The target is a carbohydrate-binding domain-containing protein from an Oscillospiraceae bacterium.

Target sequence: MNITTTSLYNLTSAEVEFSACEDTVKIKVPDHDEGFGIIVKNNATTDGTVIIKGGNSVLAMGDMAVDVKKGSETLINLKDTGRFKNVHGEDAGYIVLNISGVTSSSIELFAFGL

Starting nanobody, numbered sequentially along the chain: EVQLVESGGGLVEAGGSLRLSCVASGLTDDLLAMAWFRQVPGQEREFVSHIFWSDGSTYYADSVKGRFTISRDNAKNAMYLQMNELKPDDTAVYYCAALYFHRDGGNISELEWFWGQGTQVTVSS

Modelled complex:
Amino acid sequence: MNITTTSLYNLTSAEVEFSACEDTVKIKVPDHDEGFGIIVKNNATTDGTVIIKGGNSVLAMGDMAVDVKKGSETLINLKDTGRFKNVHGEDAGYIVLNISGVTSSSIELFAFGL
Amino acid sequence: EVQLVESGGGLVEAGGSLRLSCVASGLTDDLLAMAWFRQVPGQEREFVSHIFWSDGSTYYADSVKGRFTISRDNAKNAMYLQMNELKPDDTAVYYCAALYFHRDGGNISELEWFWGQGTQVTVSS
């Protein structure tokens, strides 16, 4: 599934509309390469994992796995989007996430940029 | 109630330095980030710098990178902006801002900026 980010740059506020995940989620990188975040809501009765795939740029440093606790929200701060951003191939301009350890539709997410 | 009070603005010659402070009250665990923005009258607010509250990661606009440093003091609920090598183009009202989650029925439903009153920085040539 493909999702877009909500830019907070010039907004006073923004409504958070969570999207239920599939096994693979592709997020279009915001105009700012830094200041990108993801709120992950785990609606399952068990803990799960969000794997942020390493990108294919010269800045890539491999995958990052983030534990997401049952019944809670987790903020994922992608400190440097260049590590995860794809610059070549069909996923160019996107960051790719994989959901594991739980049914993917039990994971909801919202992506935003500053 | 979240309240933010800026200080440290003033008049400075080009090449000089200023240190802005923002003291916050009413902070909660739903704080995502704090930031500095600036605005010249008749223009949109411009992002300057922000710091994620969870891990202290910092980010800067390209126009200030290398000259400005954002920092925080959690014990004082304070955020700072050290501005070095100031240029006339840095003249603006500088705003402290805090980004919060709002919840409805226990679920995050909205993100909102809370703003300070602003402090004037004037850089003369």

All structures and effects on binding described here are computed predictions, not laboratory measurements.

## Trial 1

What happens when the nanobody takes histidine 50 to phenylalanine in CDR2, plus arginine 103 to methionine, isoleucine 108 to valine and tryptophan 113 to leucine in CDR3?

Predicted binding is much weaker than for the starting design, which remains the reference. The variant cannot be placed reliably on the target. Methionine cannot keep Arg103's salt bridge to target Glu73, and the smaller side chains at 108 and 113 may cover less of target Val16, Phe18 and Leu114.

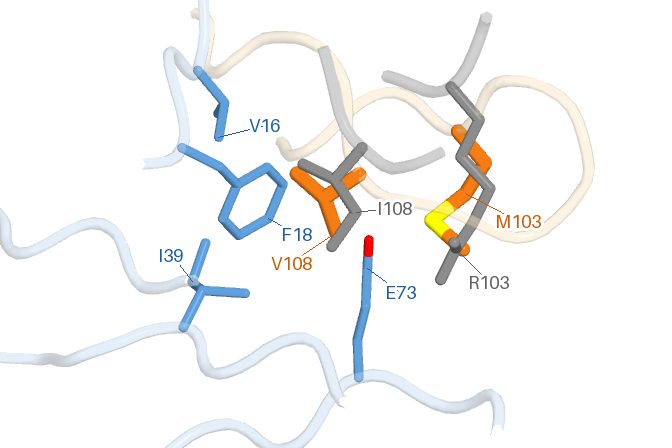
Isoleucine 108 to valine and arginine 103 to methionine near target Val16, Phe18 and Glu73, with old side chains gray, new ones orange and target residues blue. Throughout, dashed lines are the polar contacts of just the one model drawn; the text goes by what most predictions agree on, which may be fewer bonds.

## Trial 2

How does the binder fare with leucine 32 to histidine in CDR1, tyrosine 59 to histidine in CDR2, and leucine 99 to isoleucine and serine 109 to alanine in CDR3?

Predicted affinity is far lower, and the pose is uncertain. Histidine puts a polar ring where Leu32 meets the target's hydrophobic Leu75 and Phe112. It may also be too short to reproduce Tyr59's hydrogen bonds to target Asn77 and the Lys79 backbone.

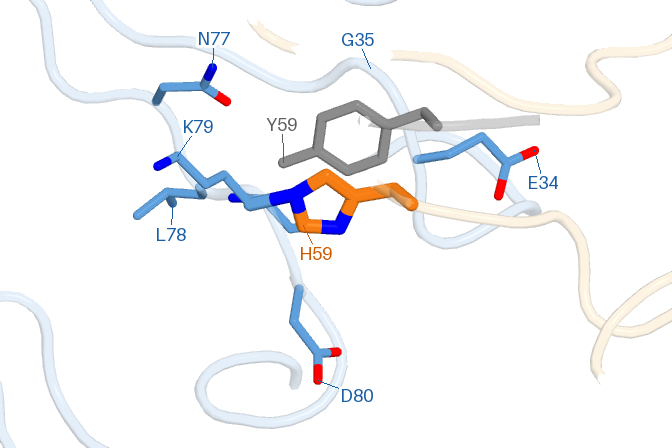
Tyrosine 59 to histidine beside target Glu34, Asn77 and Lys79.

## Trial 3

What follows from leucine 32 to valine, histidine 50 to glycine, phenylalanine 52 to methionine in CDR2 and glutamate 110 to aspartate in CDR3?

Predicted binding is essentially unchanged, so the reference stays. Val32 keeps target Phe112 but loses Leu75, Gly50 gives up target Gly35 and Leu114, and Asp110 drops the hydrogen bond to target Ser13. Flexible Met52 may compensate, reaching target Leu75 and Phe112 as well as Asn77.

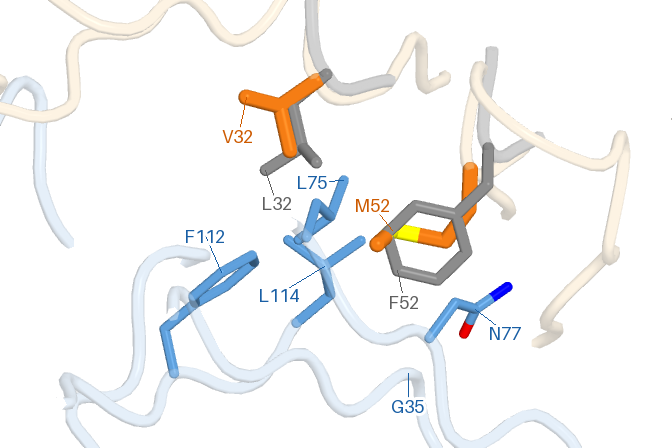
Phenylalanine 52 to methionine and leucine 32 to valine near target Leu75, Asn77 and Phe112.

## Trial 4

What comes of glutamate 110 to tyrosine with tryptophan 113 to glutamate?

Predicted binding is reduced, and no dependable pose emerges. In the reference, Trp113 hydrogen-bonds to the backbone of target Leu8 and rests against Leu114. A charged carboxylate plausibly suits these hydrophobic surroundings poorly, although Glu110's bond to target Ser13 is also at stake.

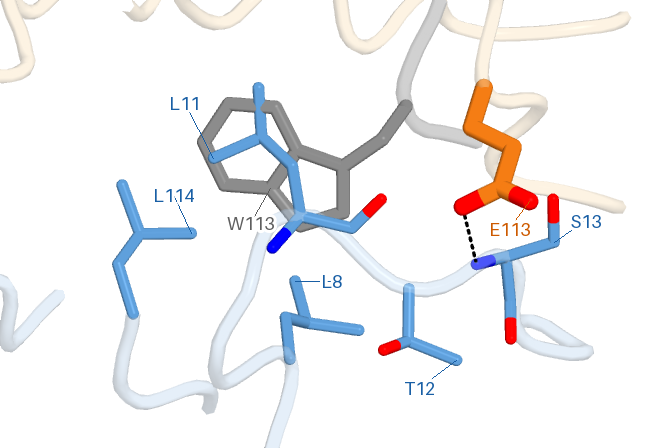
Tryptophan 113 to glutamate among target Leu8, Leu11, Thr12 and Leu114.

## Trial 5

What is the effect of alanine 33 to arginine in CDR1, phenylalanine 52 to tyrosine and leucine 111 to phenylalanine in CDR3?

The predicted affinity is much lower, with the binder's position unresolved. Leu111 normally nestles among target Leu8, Val16 and Phe112, where a rigid ring may not fit. Arg33 also adds bulk and charge where alanine makes no lasting contact, and Tyr52 adds a hydroxyl near target Asn77.

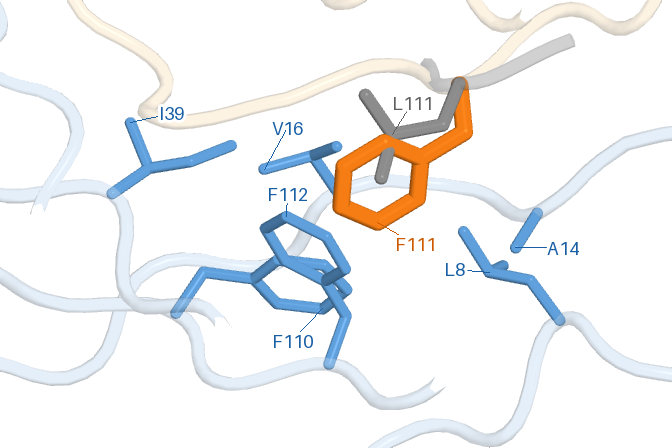
Leucine 111 to phenylalanine, overlaid on the reference pose, near target Leu8, Val16 and Phe112.

## Trial 6

Where do phenylalanine 52 to leucine and tryptophan 113 to phenylalanine lead?

They give weaker predicted binding and an unreliable pose. Phenylalanine keeps position 113 aromatic but is smaller and lacks the indole NH that can donate a hydrogen bond to the backbone of target Leu8. Leu52 also removes the ring lying against target Asn77, so either substitution could be responsible.

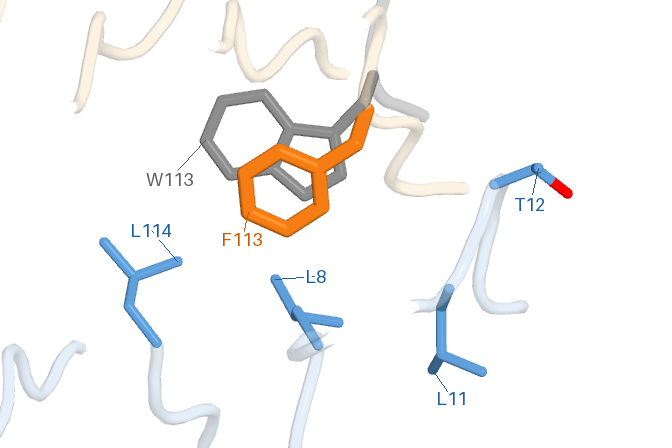
Tryptophan 113 to phenylalanine near target Leu8, Thr12 and Leu114.

## Trial 7

How does CDR3 respond to leucine 99 to tryptophan, glycine 106 to threonine and leucine 111 to tyrosine?

Predicted binding is greatly reduced, and the model finds no convincing placement. Both binder leucines touch target Leu8, so large rings at both positions could crowd that patch. Gly106 only grazes target Glu73, but threonine may restrict the loop's shape.

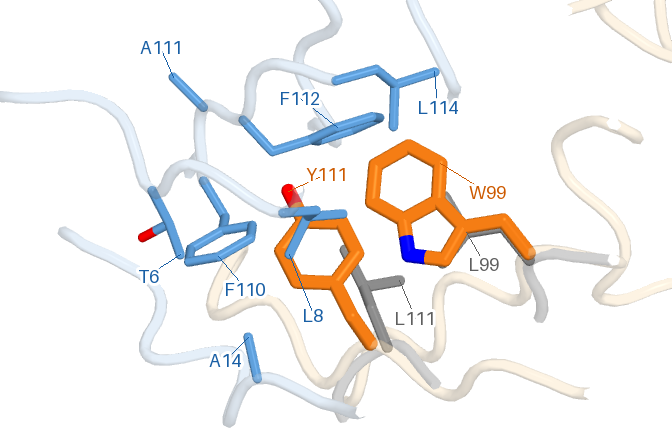
Leucine 111 to tyrosine and leucine 99 to tryptophan, overlaid on the reference pose, around target Leu8, Phe110 and Phe112.

## Trial 8

What about leucine 32 to arginine, aspartate 55 to glutamate in CDR2, tyrosine 59 to phenylalanine and isoleucine 108 to leucine?

This combination has far lower predicted affinity and no trustworthy pose. Arg32 brings charge to the site facing target Leu75 and Phe112. Phe59 lacks tyrosine's hydrogen-bonding hydroxyl, while Glu55 lengthens a side chain that bonds to target Asn77. Leu108 changes the branching beside target Val16. Their separate costs are unknown.

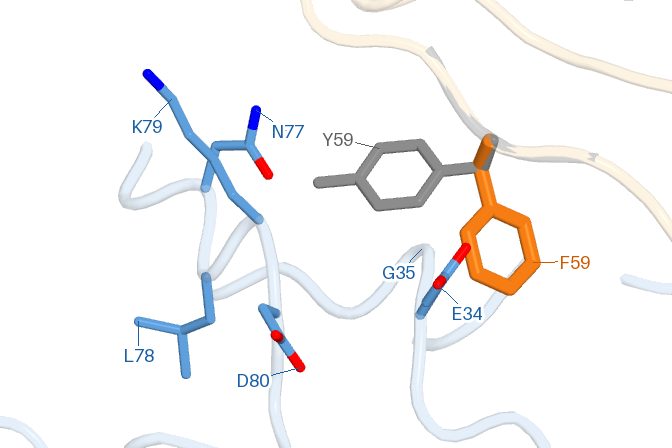
Tyrosine 59 to phenylalanine, overlaid on the reference pose, beside target Glu34, Asn77 and Lys79.

## Trial 9

What results from phenylalanine 52 to valine, glutamate 112 to histidine in CDR3 and tryptophan 113 to tyrosine?

Predicted binding is weaker, and the new contacts are too uncertain to read. Tyrosine can donate a hydrogen bond, but its geometry may not match Trp113's approach to target Leu8. Val52 also offers target Asn77 less surface, and His112 alters the side chain beside target Ser13.

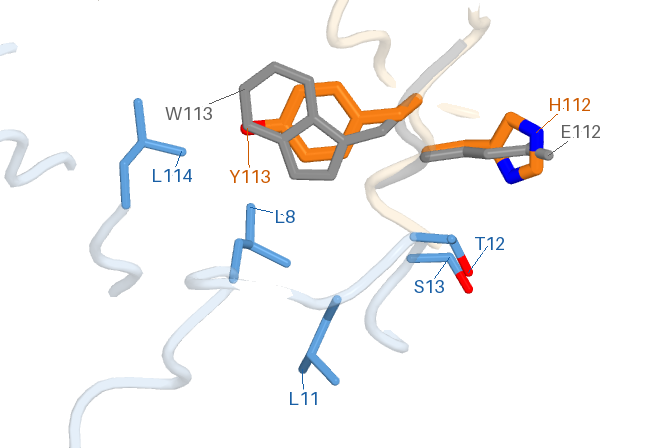
Tryptophan 113 to tyrosine and glutamate 112 to histidine near target Leu8, Thr12 and Ser13.

## Trial 10

What do asparagine 107 to valine and glutamate 110 to aspartate do in CDR3?

They leave predicted affinity about level, and neither is kept. Val107 still touches target Lys41 but cannot hydrogen-bond through its side chain. The shorter Asp110 loses target Ser13 and only skims Ala14, Glu15 and Val16. Both original hydrogen bonds appear dispensable, perhaps because water can replace them.

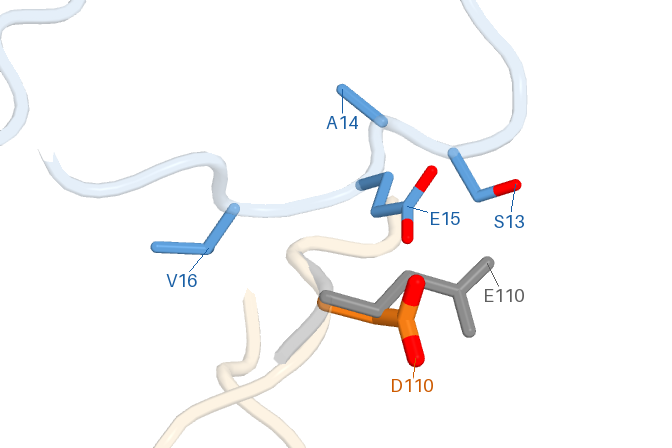
Glutamate 110 to aspartate alongside target Ser13, Ala14, Glu15 and Val16.

## Trial 11

How do leucine 32 to isoleucine, alanine 33 to valine, serine 57 to aspartate in CDR2 and asparagine 107 to threonine perform together?

Predicted binding is stronger, and this variant becomes the reference. Asp57 keeps serine's hydrogen bond to target Asn77 and adds a salt bridge to Lys79. Val33 reaches target Leu114, which the binder's Trp113 no longer touches. Ile32 holds target Leu75 but loses Phe112, and Thr107 preserves the bond to target Lys41. The charge pairing and new hydrophobic contact may both contribute.

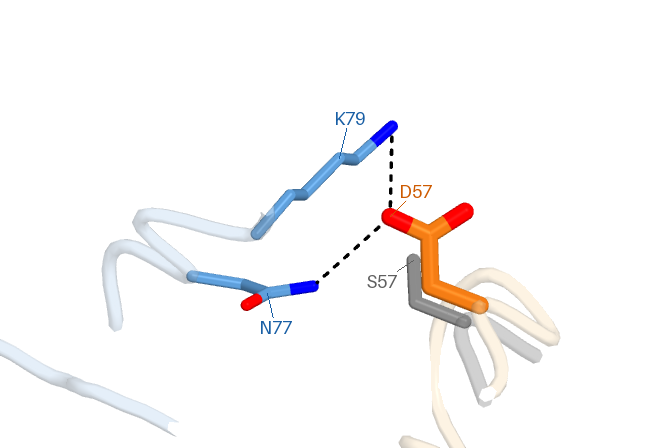
Serine 57 to aspartate beside target Asn77 and Lys79.

## Trial 12

What happens with phenylalanine 52 to tyrosine, tyrosine 59 to phenylalanine, glycine 106 to methionine and leucine 111 to threonine?

Compared with the new reference, predicted binding is much reduced, and the pose is in doubt. Small, polar Thr111 probably underfills the space among target Leu8, Val16 and Phe112. The hydroxyl lost at 59, the one added at 52 and the extra bulk at 106 could also matter.

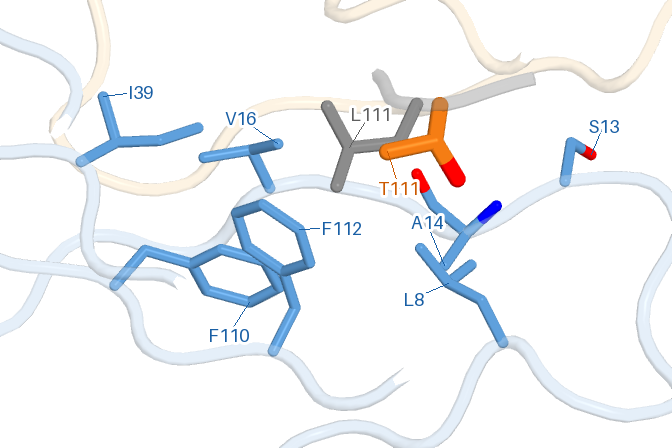
Leucine 111 to threonine, overlaid on the reference pose, among target Leu8, Val16 and Phe112.

## Trial 13

What comes of pairing phenylalanine 52 to tryptophan with aspartate 104 to arginine in CDR3?

Predicted affinity is higher, and both substitutions enter the reference. Phe52 lies against target Asn77 and Leu114, whereas the broader Trp52 meets Asn77 and Phe112 and hydrogen-bonds to Asn77. Elsewhere, Thr107 gains a bond to target Glu73 and Ile108 loses target Val16. Position 104 has no stable contact either way, so tryptophan is the likelier cause, though the charge reversal may act at a distance.

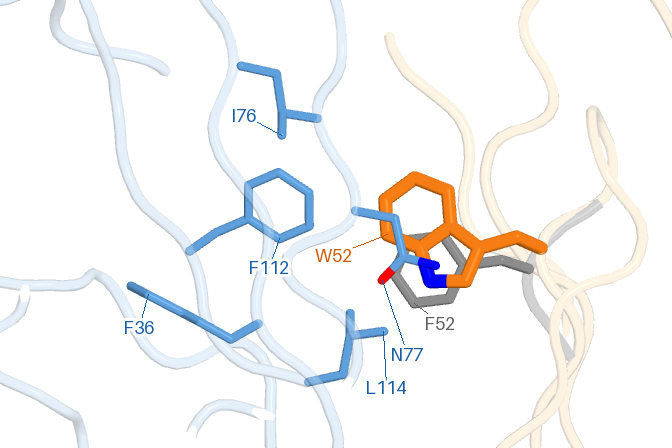
Phenylalanine 52 to tryptophan near target Asn77, Phe112 and Leu114.

## Trial 14

What is the result of aspartate 57 to leucine and tyrosine 59 to glycine, with phenylalanine 101 to tyrosine and serine 109 to leucine in CDR3?

Predicted binding stays about the same, and the reference stands. Leu57 loses the bond to target Asn77, Gly59 merely brushes target Glu34, and Trp52 and Thr107 lose hydrogen bonds. Possibly in compensation, Tyr101 reaches target Ile39, Trp52 meets target Gly35 and Phe36, and Asp55 bonds to Asn77. Leu109 keeps the bond to target Val16, which uses only backbone atoms.

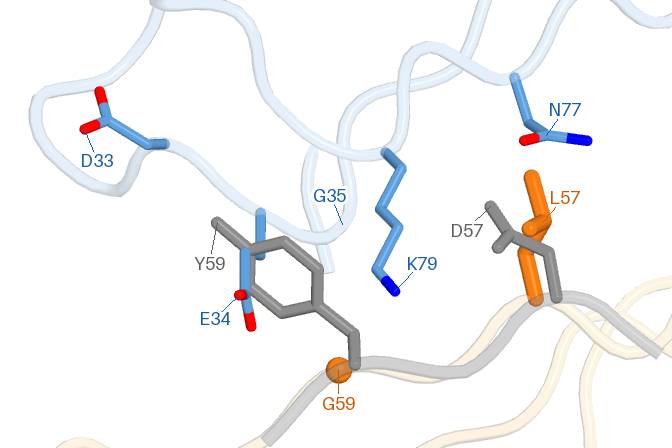
Aspartate 57 to leucine and tyrosine 59 to glycine near target Glu34, Asn77 and Lys79.

## Trial 15

What follows from leucine 31 to isoleucine and isoleucine 32 to valine in CDR1, with tyrosine 100 to valine in CDR3?

Predicted binding is improved, making this the reference. The substituted residues do not explain why: Val32 still touches target Leu75, and positions 31 and 100 have no persistent contacts. The binder may settle differently, since framework Phe37 now meets target Leu11 and framework Arg45 hydrogen-bonds to target Asn10. Meanwhile, His50 loses target Leu114, and Trp52 and Glu110 lose their bonds to target Asn77 and Ser13.

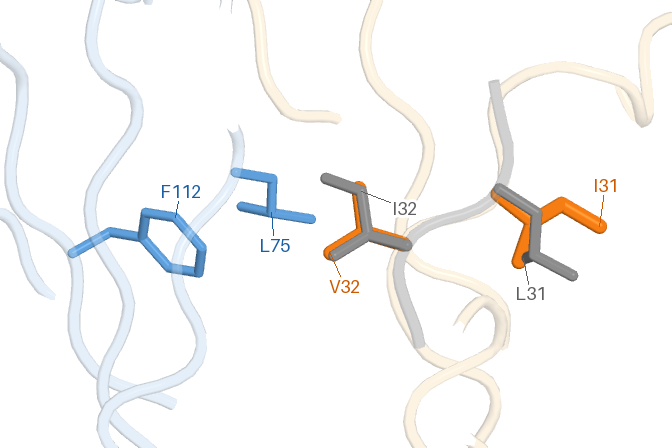
Isoleucine 32 to valine and leucine 31 to isoleucine, shown with target Leu75 and Phe112.

## Trial 16

How does the binder respond to aspartate 29 to arginine in CDR1, valine 32 to isoleucine and glutamate 112 to valine?

There is no clear change in predicted affinity, so none is adopted. Position 29 stays clear of the target, Ile32 meets target Leu75 as valine does, and Val112 loosens the contact with target Ser13. Trp52 picks up target Phe36. These substitutions appear to leave the core of the interface intact.

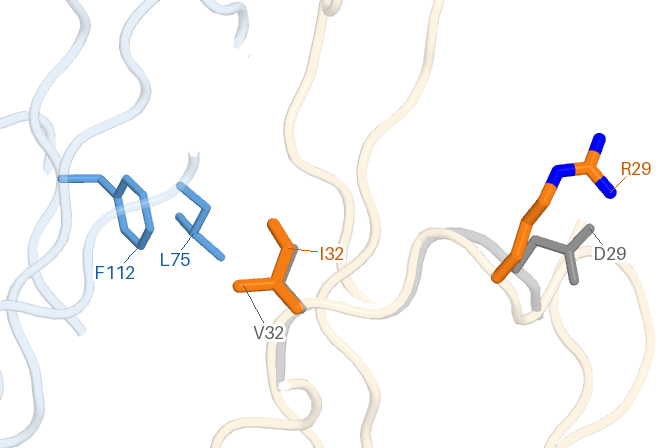
Valine 32 to isoleucine and aspartate 29 to arginine, shown with target Leu75 and Phe112.

## Trial 17

What happens with tryptophan 52 to phenylalanine, aspartate 55 to tyrosine, isoleucine 108 to phenylalanine and leucine 111 to phenylalanine?

Predicted binding is far weaker. In the reference, Leu111 contacts target Leu8, Val16, Ile39, Phe110 and Phe112. Phe111 instead lies against Leu8, Ser13 and Ala14, suggesting that the ring cannot enter the hydrophobic pocket. Phe108 loses target Val16, Phe52 loses target Leu75, and Arg45's bonds to target Asn10 disappear. Tyr55's new contacts with Leu75 apparently cannot compensate.

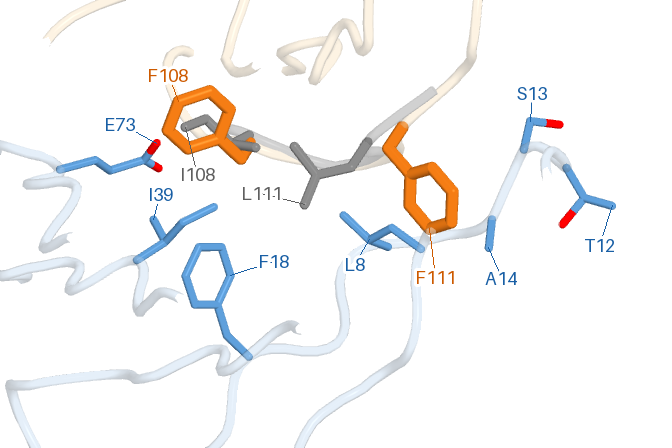
Leucine 111 to phenylalanine and isoleucine 108 to phenylalanine near target Leu8, Ala14, Ile39 and Glu73.

## Trial 18

Where do tryptophan 52 to asparagine, leucine 111 to methionine and glutamate 112 to threonine lead?

They lead to much lower predicted affinity. Asn52 hydrogen-bonds to target Asn77 but abandons Leu75 and Phe112, while unbranched Met111 loses target Ile39 and Phe110. Thr112 still meets target Ser13. The framework contacts of Phe37 and Arg45 with target Leu11 and Asn10 also suffer. New hydrogen bonds seem a poor exchange for hydrophobic coverage here.

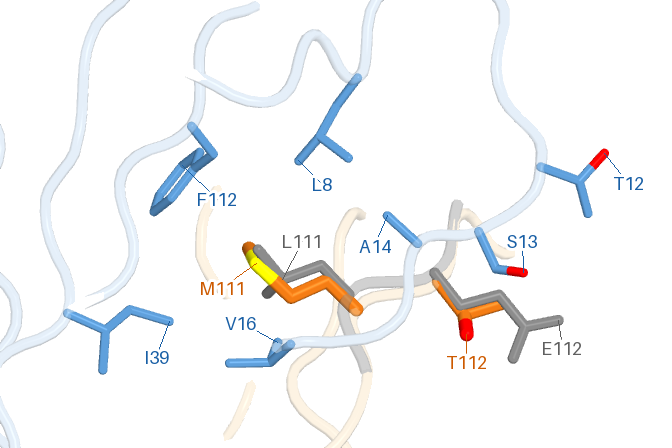
Leucine 111 to methionine and glutamate 112 to threonine near target Leu8, Ser13, Val16 and Ile39.

## Trial 19

What is the effect of valine 32 to isoleucine, tyrosine 59 to arginine and leucine 111 to tyrosine?

Predicted binding is sharply reduced. Ile32 keeps target Leu75 and is tolerated in earlier trials, which points to the other substitutions. Tyr111 loses target Ile39 and Phe112 and spreads toward Ser13 and Ala14, again suggesting a poor fit for a ring. Arg59 trades target Glu34 for a bond to the Lys79 backbone, and Arg45 loses target Asn10 and Leu11.

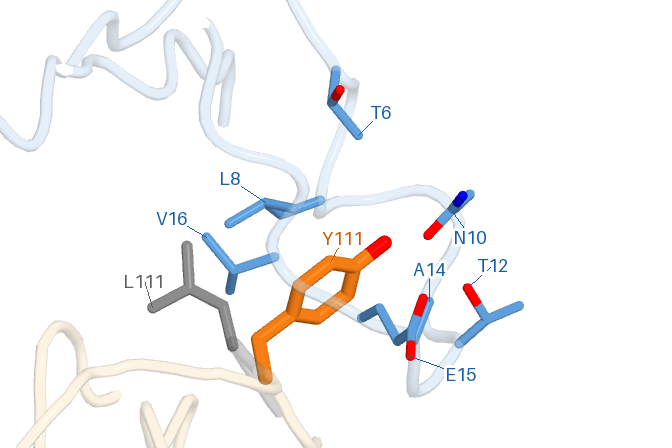
Leucine 111 to tyrosine near target Leu8, Ala14 and Val16.

## The overall result

The best design is the one from trial 15, with a confidently modelled interface and much stronger predicted binding than the start. It carries Ile31, Val32, Val33, Trp52, Asp57, Val100, Arg104 and Thr107.

Final sequence: EVQLVESGGGLVEAGGSLRLSCVASGLTDDIVVMAWFRQVPGQEREFVSHIWWSDGDTYYADSVKGRFTISRDNAKNAMYLQMNELKPDDTAVYYCAALVFHRRGGTISELEWFWGQGTQVTVSS

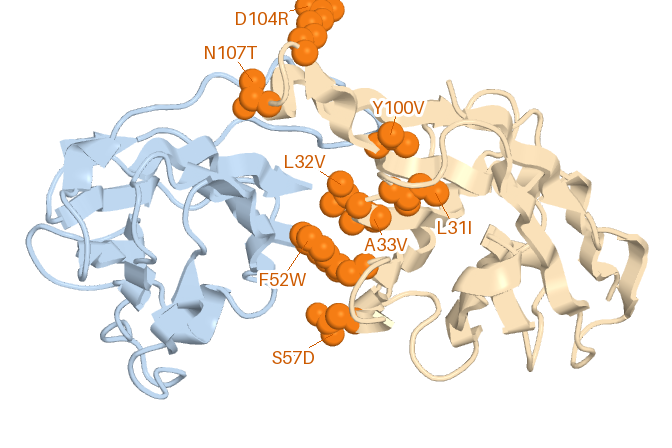
The whole final complex, with the target pale blue, the binder pale orange and side chains that differ from the start as orange spheres.

## What this target wants

The predictions favor a CDR3 anchored by Leu111 among target Leu8, Val16, Ile39, Phe110 and Phe112, with Ile108 nearby and Trp113 along target Leu8 to Ser13. Every variant altering one of these binder residues fares worse, though always with other substitutions present. Binder positions 109 and 111 add backbone bonds to target Val16 and Ala14.

Over target Leu75, Phe112 and Leu114, the predictions favor tryptophan at binder position 52 and compact aliphatic side chains at 32 and 33. Polar partners complete the interface: Asp57 for target Asn77 and Lys79, Arg103 for Glu73, Thr107 for Lys41 and Glu73, and framework Arg45 for Asn10.

Binder positions 107, 109, 110 and 112 tolerate some change. The predictions argue against rings or polar side chains at 111, replacing Trp113, shrinking Trp52, and putting polar or charged residues at 32.